# Reshaping a minibinder against a Bacillaceae DUF2487 protein

We started with a helical minibinder of 64 residues, set against a DUF2487 domain-containing protein from Bacillaceae, or possibly one domain of it.

The target: MKWAANDALALEKEKQYIDTLVVPLIPAGLAPSMLENIQAGEFAMLLSEELERQLRGRIMLSPPFTYLPQEEHALIRLMEWKKDAEADFKHIVFLTTDSIWKTAGGDLQKNVIWIPSIPLQNLDREVTGQLLESHLQQIMNILLQFWNCK

The starting binder: NEAEYIERQAPEKYRFLKRARKRSGKSSKEFKKGLREWRREAKKAGDIDSVFRLFFQARQKFFQ

Computed backbone of the complex, before any changes:
């Protein structure tokens, strides 16, 4: 389900089956690597949107969690998001292309799916679609493990 | 009831598999067979985890 009123109305009967929250983690820092942050966030959003489209009826796509790369309390803020979401979702996924989250540690590490970022601006639409499909297959394999785990 | 859930989800999954079929070069006959198999087996399994596991298996046939 997208974070949109029309989707919430259209999927009203699916609400009891929507047990998985996907939260894109988006770096919003301007320095030192603004372009890298834009590319990482753009790719994470594209993956998250396509993932919801294909797994519609089970996945809720959350508004993105945005952070500054130098932010000291990003981990604490994300733990608060996880705690709040656990009231409504059995499975919570933090989808990111930023390597800072590969080693987040602690309880959050189990929820993080990290995918390497690929610059989209130099690729044609067919190549972009093939890369998205490859990464979606990786994410779906991880989701199947989460869903089959007791 | 998971059978009703499957019937509500089938149109979206059908559209996705049709697009995936176009990229994979699979015939329309193989695609329609794959969709019928998914609907039949998912209804027989009767749980949401099986619905998505079986959908993933059907999807893989179009991306191999």
């Amino acid at each position: 389900m997208k974070w949109a009123a029309n989707d919430a109305l259209a999927l009203e009967k699916e609400k009891q089956y929507i047990d998985t929250l996907v939260v894109p983690l988006i770096p919003a820092g301007l320095a030192p690597s603004m372009l890298e942050n834009i590319q990482a966030g753009e790719f994470a959003m594209l993956l998250s949107e396509e993932l919801e489209r294909q797994l519609r009826g089970r996945i809720m796509l959350s508004p993105p969690f945005t952070y500054l790369p130098q932010e000291e309390h990003a981990l604490i803020r994300l733990m608060e998001w996880k705690k709040d979401a656990e009231a409504d979702f059995k499975h919570i996924v933090f989808l990111t292309t930023d390597s800072i989250w590969k080693t987040a540690g602690g309880d959050l590490q189990k929820n993080v799916i990290w995918i390497p970022s690929i610059p989209l601006q130099n690729l044609d639409r067919e190549v972009t679609g093939q890369l998205l499909e490859s990464h979606l297959q990786q994410i779906m394999n991880i989701l199947l493990q989460f869903w089959n785990c007791k | 009831n998971e059978a009703e859930y499957i019937e509500r989800q089938a149109p979206e999954k059908y559209r996705f598999l049709k697009r995936a079929r176009k990229r994979s070069g699979k015939s329309s006959k193989e695609f329609k067979k794959g969709l019928r198999e998914w609907r039949r087996e998912a209804k027989k399994a009767g749980d949401i985890d099986s619905v998505f596991r079986l959908f993933f298996q059907a999807r893989q046939k179009f991306f191999q």

The binder's first helix lay along target E14, Y17 and the stretch from Q54 to G57. Its third helix pressed phenylalanines against target L55, M140, L144 and W147, flanked by salt bridges to target R58 and E133.

Every structure and outcome here was computed, and none was tested at the bench. A script chose the swaps, making each step on the running best.

## Step 1: Q to E at position 60

Binder Q60, in the third helix, only grazed target Q137. With E there, the predicted grip neither tightened nor loosened. E60 packed and hydrogen-bonded against target Q137, but the extra contact apparently added little, and the starting design stayed.

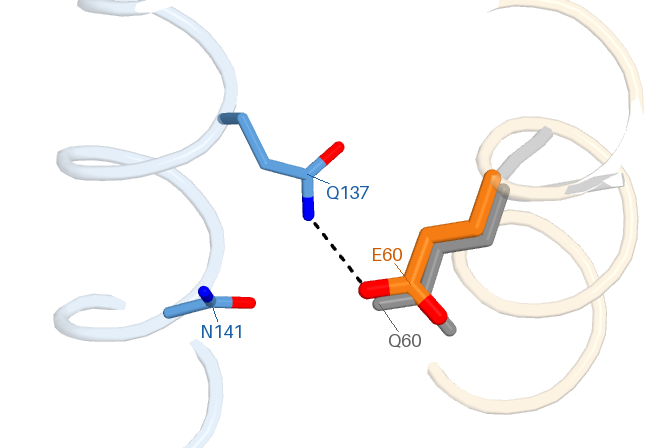
Q to E at binder position 60 beside target Q137 and N141, with the old side chain gray, the new one orange and target residues blue. Throughout, dashed lines are the polar contacts of just the one model drawn; the text counts only contacts that most of the models share.

## Step 2: E to R at position 12, D to N at position 49

Binder E12 rested on target R56, while D49 formed a salt bridge with target R58. For predicted binding, the pair was beneficial and became the running best.

R12 bridged to target E14, despite lying near the like-charged target R56. N49 hydrogen-bonded to target R58 and the backbone of W147, plausibly because an amide can donate as well as accept. Either swap could have supplied the gain.

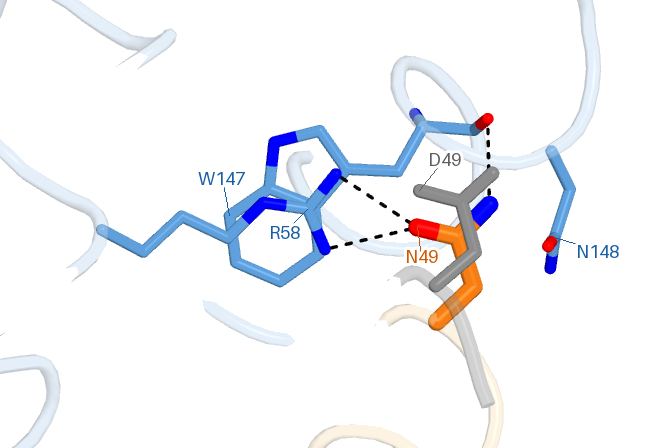
D to N at binder position 49, with target R58, W147 and N148.

## Step 3: Q to E at position 60

On this new background, binder Q60 packed against target Q137. Swapping in E was a probable wash in the model. The similarly shaped E60 kept that packing, suggesting that charge mattered little here, and the swap was set aside.

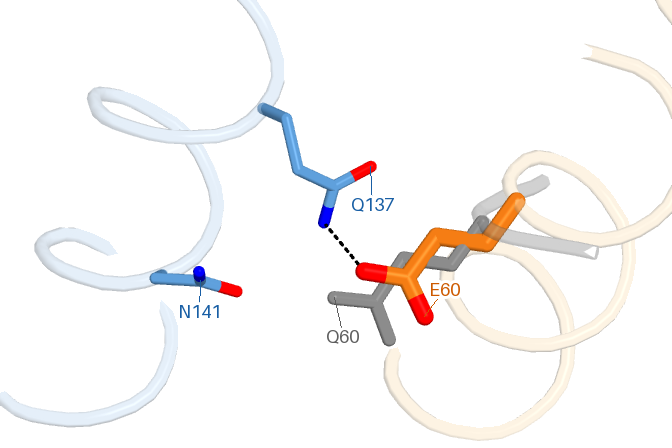
Q to E at binder position 60, with target Q137 and N141.

## Step 4: N to L at position 49, F to L at position 52

Binder N49 linked target R58 and W147, and F52 lay against both, as well as target L55. The variant was predicted to underperform the running best badly, and was dropped. It had no reliable pose to inspect, though leucine could not have made the side-chain hydrogen bonds of N49.

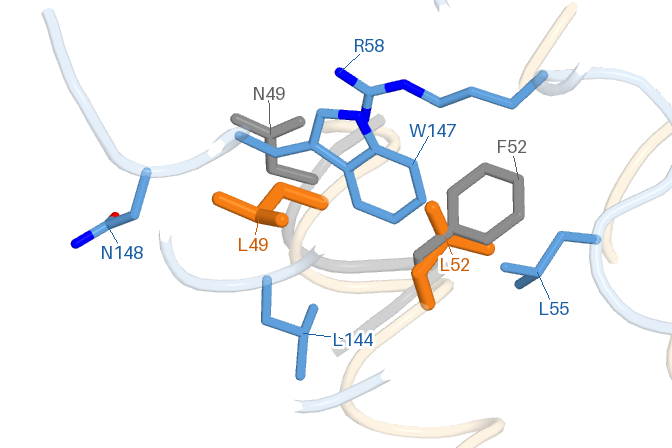
The swaps to L at binder positions 49 and 52, with target L55, R58, L144, W147 and N148.

## Step 5: F to Q at position 52, F to M at position 56

Binder F52 covered target L55, R58 and W147, while F56 touched target L55, M140, L144 and W147. Compared with the running best, predicted affinity was essentially unchanged, so neither swap was kept.

Q52 hydrogen-bonded to target R58, and M56 packed on target M140, N141 and L144. Neither ring seemed indispensable.

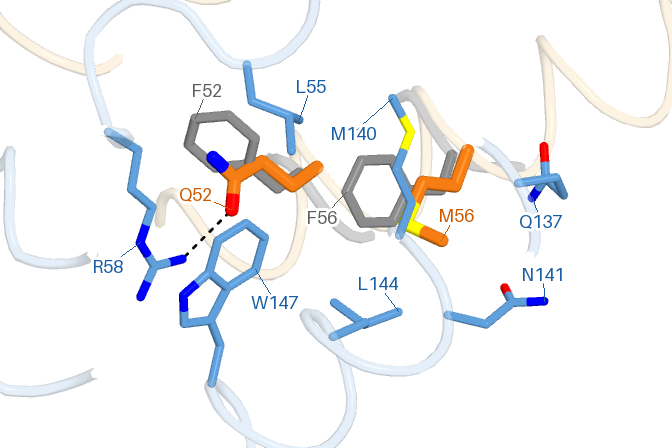
F to Q at binder position 52 and F to M at 56, with target L55, R58, M140, L144 and W147.

## Step 6: R to W at position 12, N to F at position 49, F to L at position 56

Binder R12 paired with target E14, N49 bonded to target R58 and W147, and F56 sat on the hydrophobic patch around target M140. This variant was expected to be far less able to bind, and was discarded.

The model could not place it with confidence. Trading polar anchors for bulky rings may have hurt, but the three swaps could not be separated.

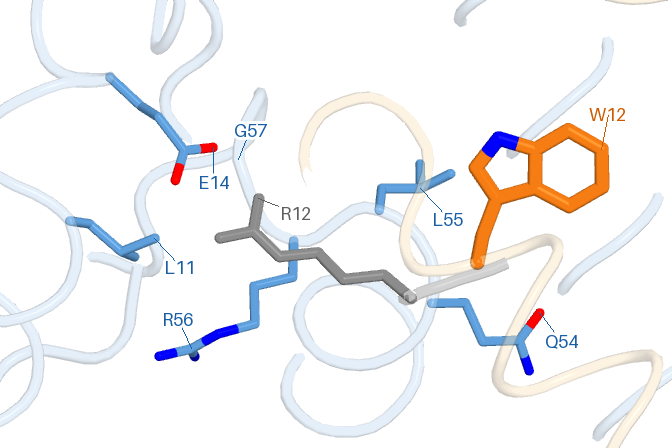
R to W at binder position 12, laid onto the earlier design's pose, with target E14, R56 and G57.

## Step 7: F to V at position 16, F to D at position 52

Binder F16 leaned on target Q54, and F52 on target L55, R58 and W147. The modelled grip tightened, giving us a new running best.

V16 still reached target Q54, while D52 formed a salt bridge with target R58 and packed on W147. That charge pairing may have helped, though the smaller valine could equally have been responsible.

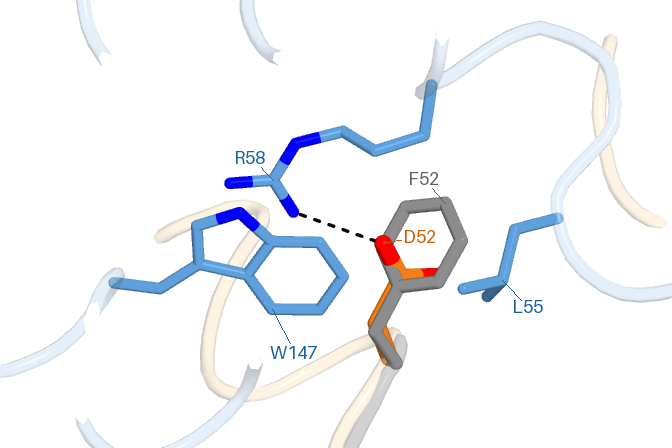
F to D at binder position 52, with target L55, R58 and W147.

## Step 8: D to K at position 52, F to L at position 63

Binder D52 paired with target R58, and F63, near the chain's end, rested on target E133. For predicted binding, these swaps were severely detrimental, and we kept neither. No trustworthy pose emerged. A reasonable suspicion was that K52 brought positive charge against target R58.

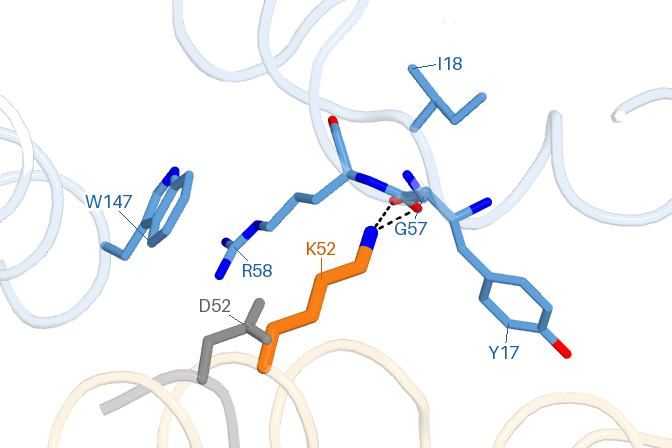
D to K at binder position 52, with target Y17, R58 and W147.

## Step 9: Q to I at position 9, I to N at position 48

Binder Q9 hydrogen-bonded to the backbone of target R56, while I48 packed against target Y17 and R58. The model indicated a probable impairment, and a large one, so the running best stood.

The pose was too uncertain to read. Isoleucine lacks glutamine's hydrogen-bonding group, and asparagine offers a tyrosine little greasy surface, so either swap could have been costly.

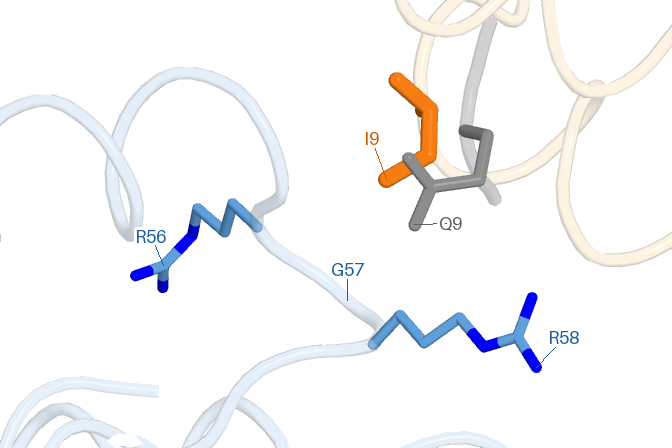
Q to I at binder position 9, with target R56, G57 and R58.

## Step 10: Q to E at position 60, F to L at position 63

Binder Q60 now just brushed target N141, and F63 lay on target E133. The variant outperformed the running best in the prediction and replaced it.

E60 packed on target Q137, and L63 on target E133. Since E60 alone had been neutral earlier, leucine was the likelier contributor, although the background had changed. Its success here also strengthened the suspicion against K52 in step 8.

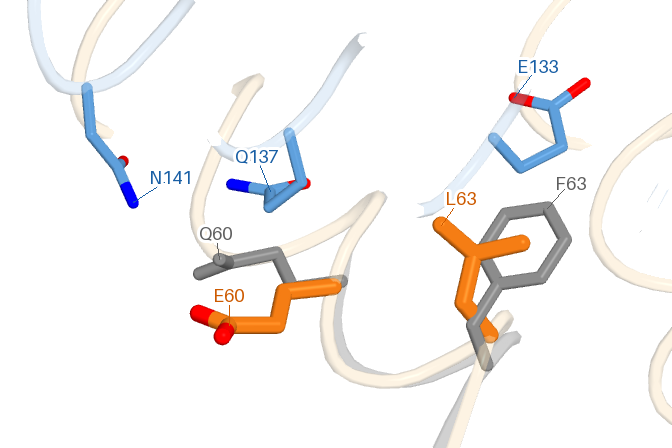
Q to E at binder position 60 and F to L at 63, with target E133, Q137 and N141.

## Step 11: N to S at position 1, A to L at position 20, D to F at position 52

Binder N1 bonded through its backbone to target Y17, A20 had no steady partner, and D52 bridged to target R58. Compared with the running best, this binder gained predicted affinity, and all three swaps went forward.

S1 kept the backbone bond, L20 reached target E133, and F52 again covered target L55, R58 and W147. Added packing may have outweighed the lost salt bridge, but we could not rank F against D from these combinations.

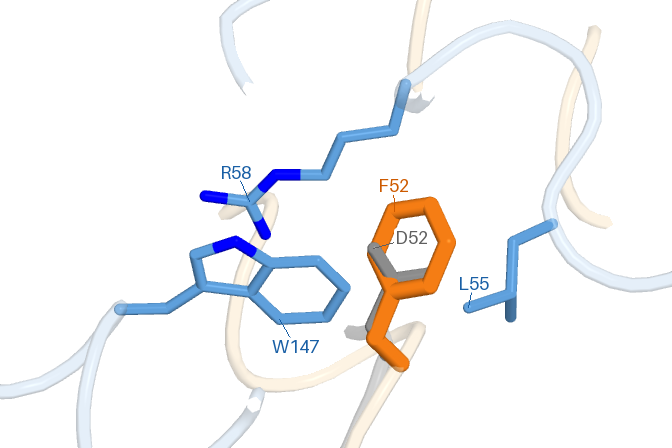
D to F at binder position 52, with target L55, R58 and W147.

## Step 12: R to K at position 53, R to L at position 59

Binder R53 touched target L144. Binder R59 hydrogen-bonded to target Q54 and Q137, bridged to E133 and packed on M140. The variant was expected to be much less able to bind, and was rejected.

K53 scarcely reached target L144, and L59 retained only the packing on target M140. Losing the polar network of arginine's branched, charged tip seemed the likelier cause.

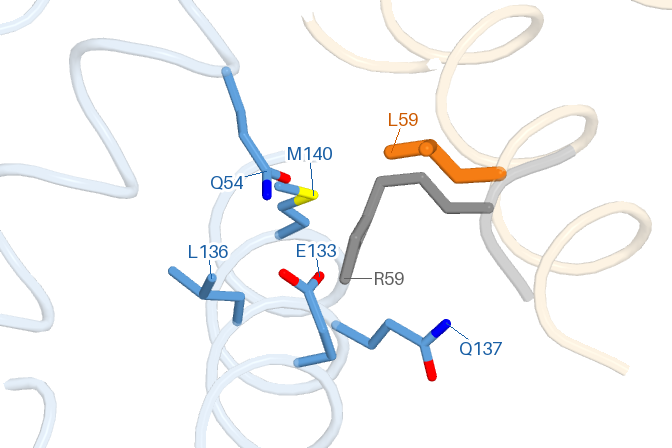
R to L at binder position 59, with target Q54, E133, Q137 and M140.

## Step 13: R to F at position 23

Binder R23 packed on target G129 and formed a salt bridge with target E133. With F, the computed grip was neither tighter nor looser, so R23 stayed. The ring spread over target G129, Q130 and E133, perhaps making up in packing what it gave away in charge.

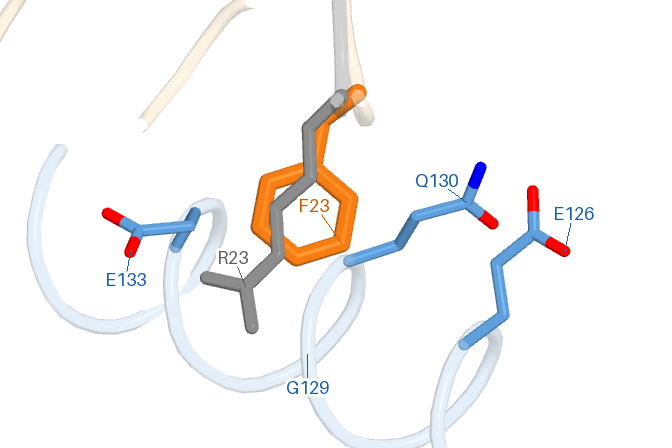
R to F at binder position 23, with target G129, Q130 and E133.

## Step 14: E to M at position 2, R to H at position 12, F to T at position 55

Binder E2 made a backbone hydrogen bond to target Y17, R12 bridged to target E14, and F55 packed on target L55. For modelled binding, the trio was strongly detrimental and went no further.

M2 packed on target Y17, H12 touched target R56 but lost the bridge, and T55 had no steady contact. The missing charge pair and the missing ring were both plausible causes.

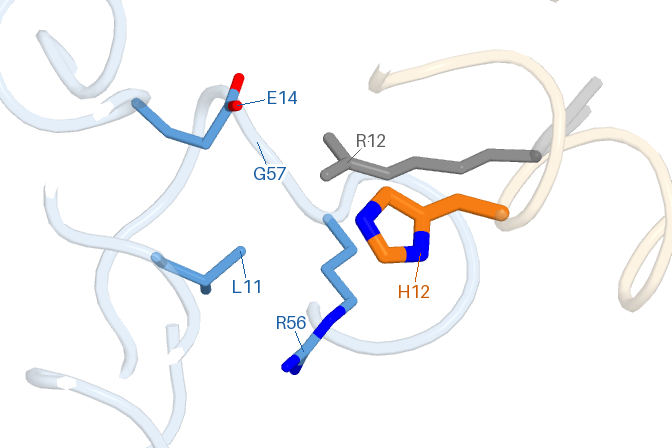
R to H at binder position 12, with target L11, E14, R56 and G57.

## Step 15: F to I at position 56

Binder F56 packed on target L55, M140, L144 and W147. Isoleucine was a probable improvement in the model, and with no other swap involved, it earned the credit and joined the running best.

I56 gave up target W147 but held the others, while neighbouring binder F55 gained contact with target Q54. Perhaps the compact, branched side chain let the helix seat better.

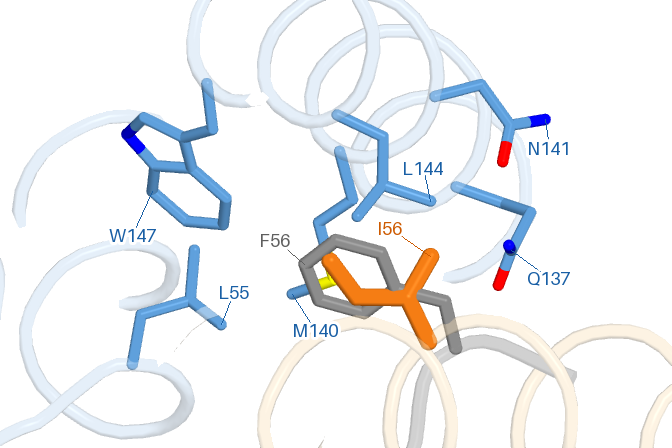
F to I at binder position 56, with target L55, M140, L144 and W147.

## Step 16: R to S at position 8, R to N at position 53

Binder R8 bridged to target E14, and binder R53 rested on target L144. The variant was predicted to perform like the running best, and was not adopted.

S8 lost steady contact, while N53 hydrogen-bonded to target N148. The bridge from R8 may have been dispensable because binder R12 also paired with target E14.

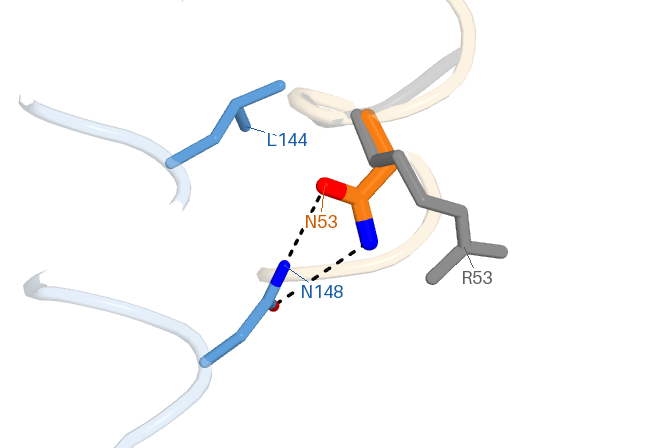
R to N at binder position 53, with target L144 and N148.

## Step 17: R to E at position 53, E to K at position 60

Binder R53 touched target L144, and E60 touched target Q137. Compared with the running best, which we kept, predicted affinity hardly moved.

Both contacts survived charge reversal, presumably because their target partners were uncharged. This tolerance at position 53 pointed further toward the loss of R59 as the trouble in step 12.

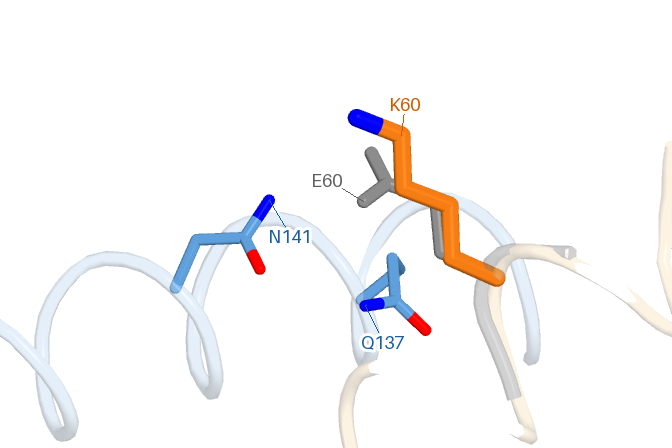
E to K at binder position 60, with target Q137 and N141.

## Step 18: R to E at position 12, V to E at position 16, I to V at position 56

Binder R12 paired with target E14, V16 packed on target Q54, and I56 on target L55, M140 and L144. The variant was expected to be far less able to bind, and was abandoned.

Binder E16 gained a salt bridge to target R53, but E12 lost the one to target E14, and the shorter V56 no longer reached target L55. Either loss might have outweighed the new bridge.

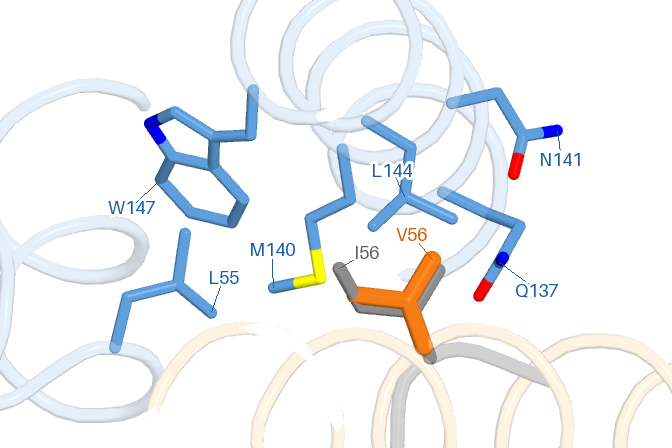
I to V at binder position 56, with target L55, M140 and L144.

## Step 19: R to K at position 8, E to D at position 60

Binder R8 packed and bridged against target E14, while E60 lay on target Q137. The predicted grip neither tightened nor loosened, and the running best remained. K8 kept the salt bridge and D60 kept its contacts, as we might expect of conservative swaps.

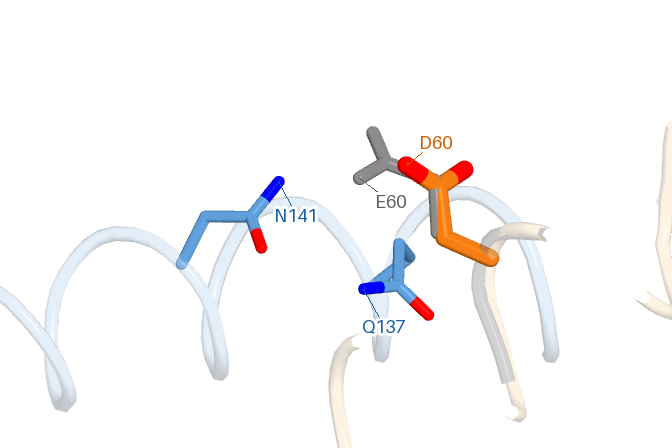
E to D at binder position 60, with target Q137 and N141.

## The resulting binder and what this target wants

The overall best came from step 15: SEAEYIERQAPRKYRVLKRLRKRSGKSSKEFKKGLREWRREAKKAGDINSVFRLFIQAREKFLQ

It differed from the start by S1, R12, V16, L20, N49, I56, E60 and L63. It was predicted to bind far better, with a confidently modelled interface.

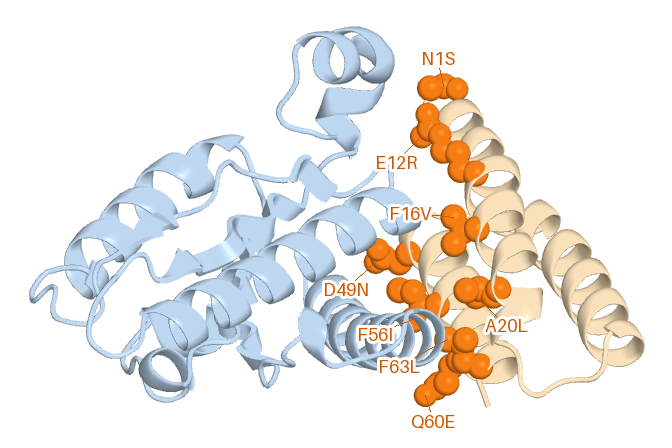
The whole final complex, with the target pale blue, the binder pale orange and side chains that differ from the start as orange spheres.

The predictions favored a hydrophobic center on the binder's third helix, with F55 and I56 against target L55 and M140. The cleanest lesson was isoleucine over phenylalanine at position 56, although hydrophobicity alone was no guarantee: leucine and valine there appeared only in combinations that fared poorly. Binder position 52, beside target R58, accepted F, D or Q, while K and L appeared only in poor combinations.

Around that center, the predictions favored particular polar partners: binder R59 for target Q54, E133 and Q137, binder N49 for target R58 and the W147 backbone, and binder R12 for target E14. Every variant that replaced one of these fell sharply, as did the one replacing binder Q9 and I48, though always with several swaps at once.

At the margins, binder V16, L20 and L63 arrived with predicted gains, while positions 8, 23, 53 and 60 tolerated varied chemistry. The models argued for keeping the central packing and its polar anchors, and against making those anchors greasy, shrinking binder F55 or placing a positive charge at binder position 52.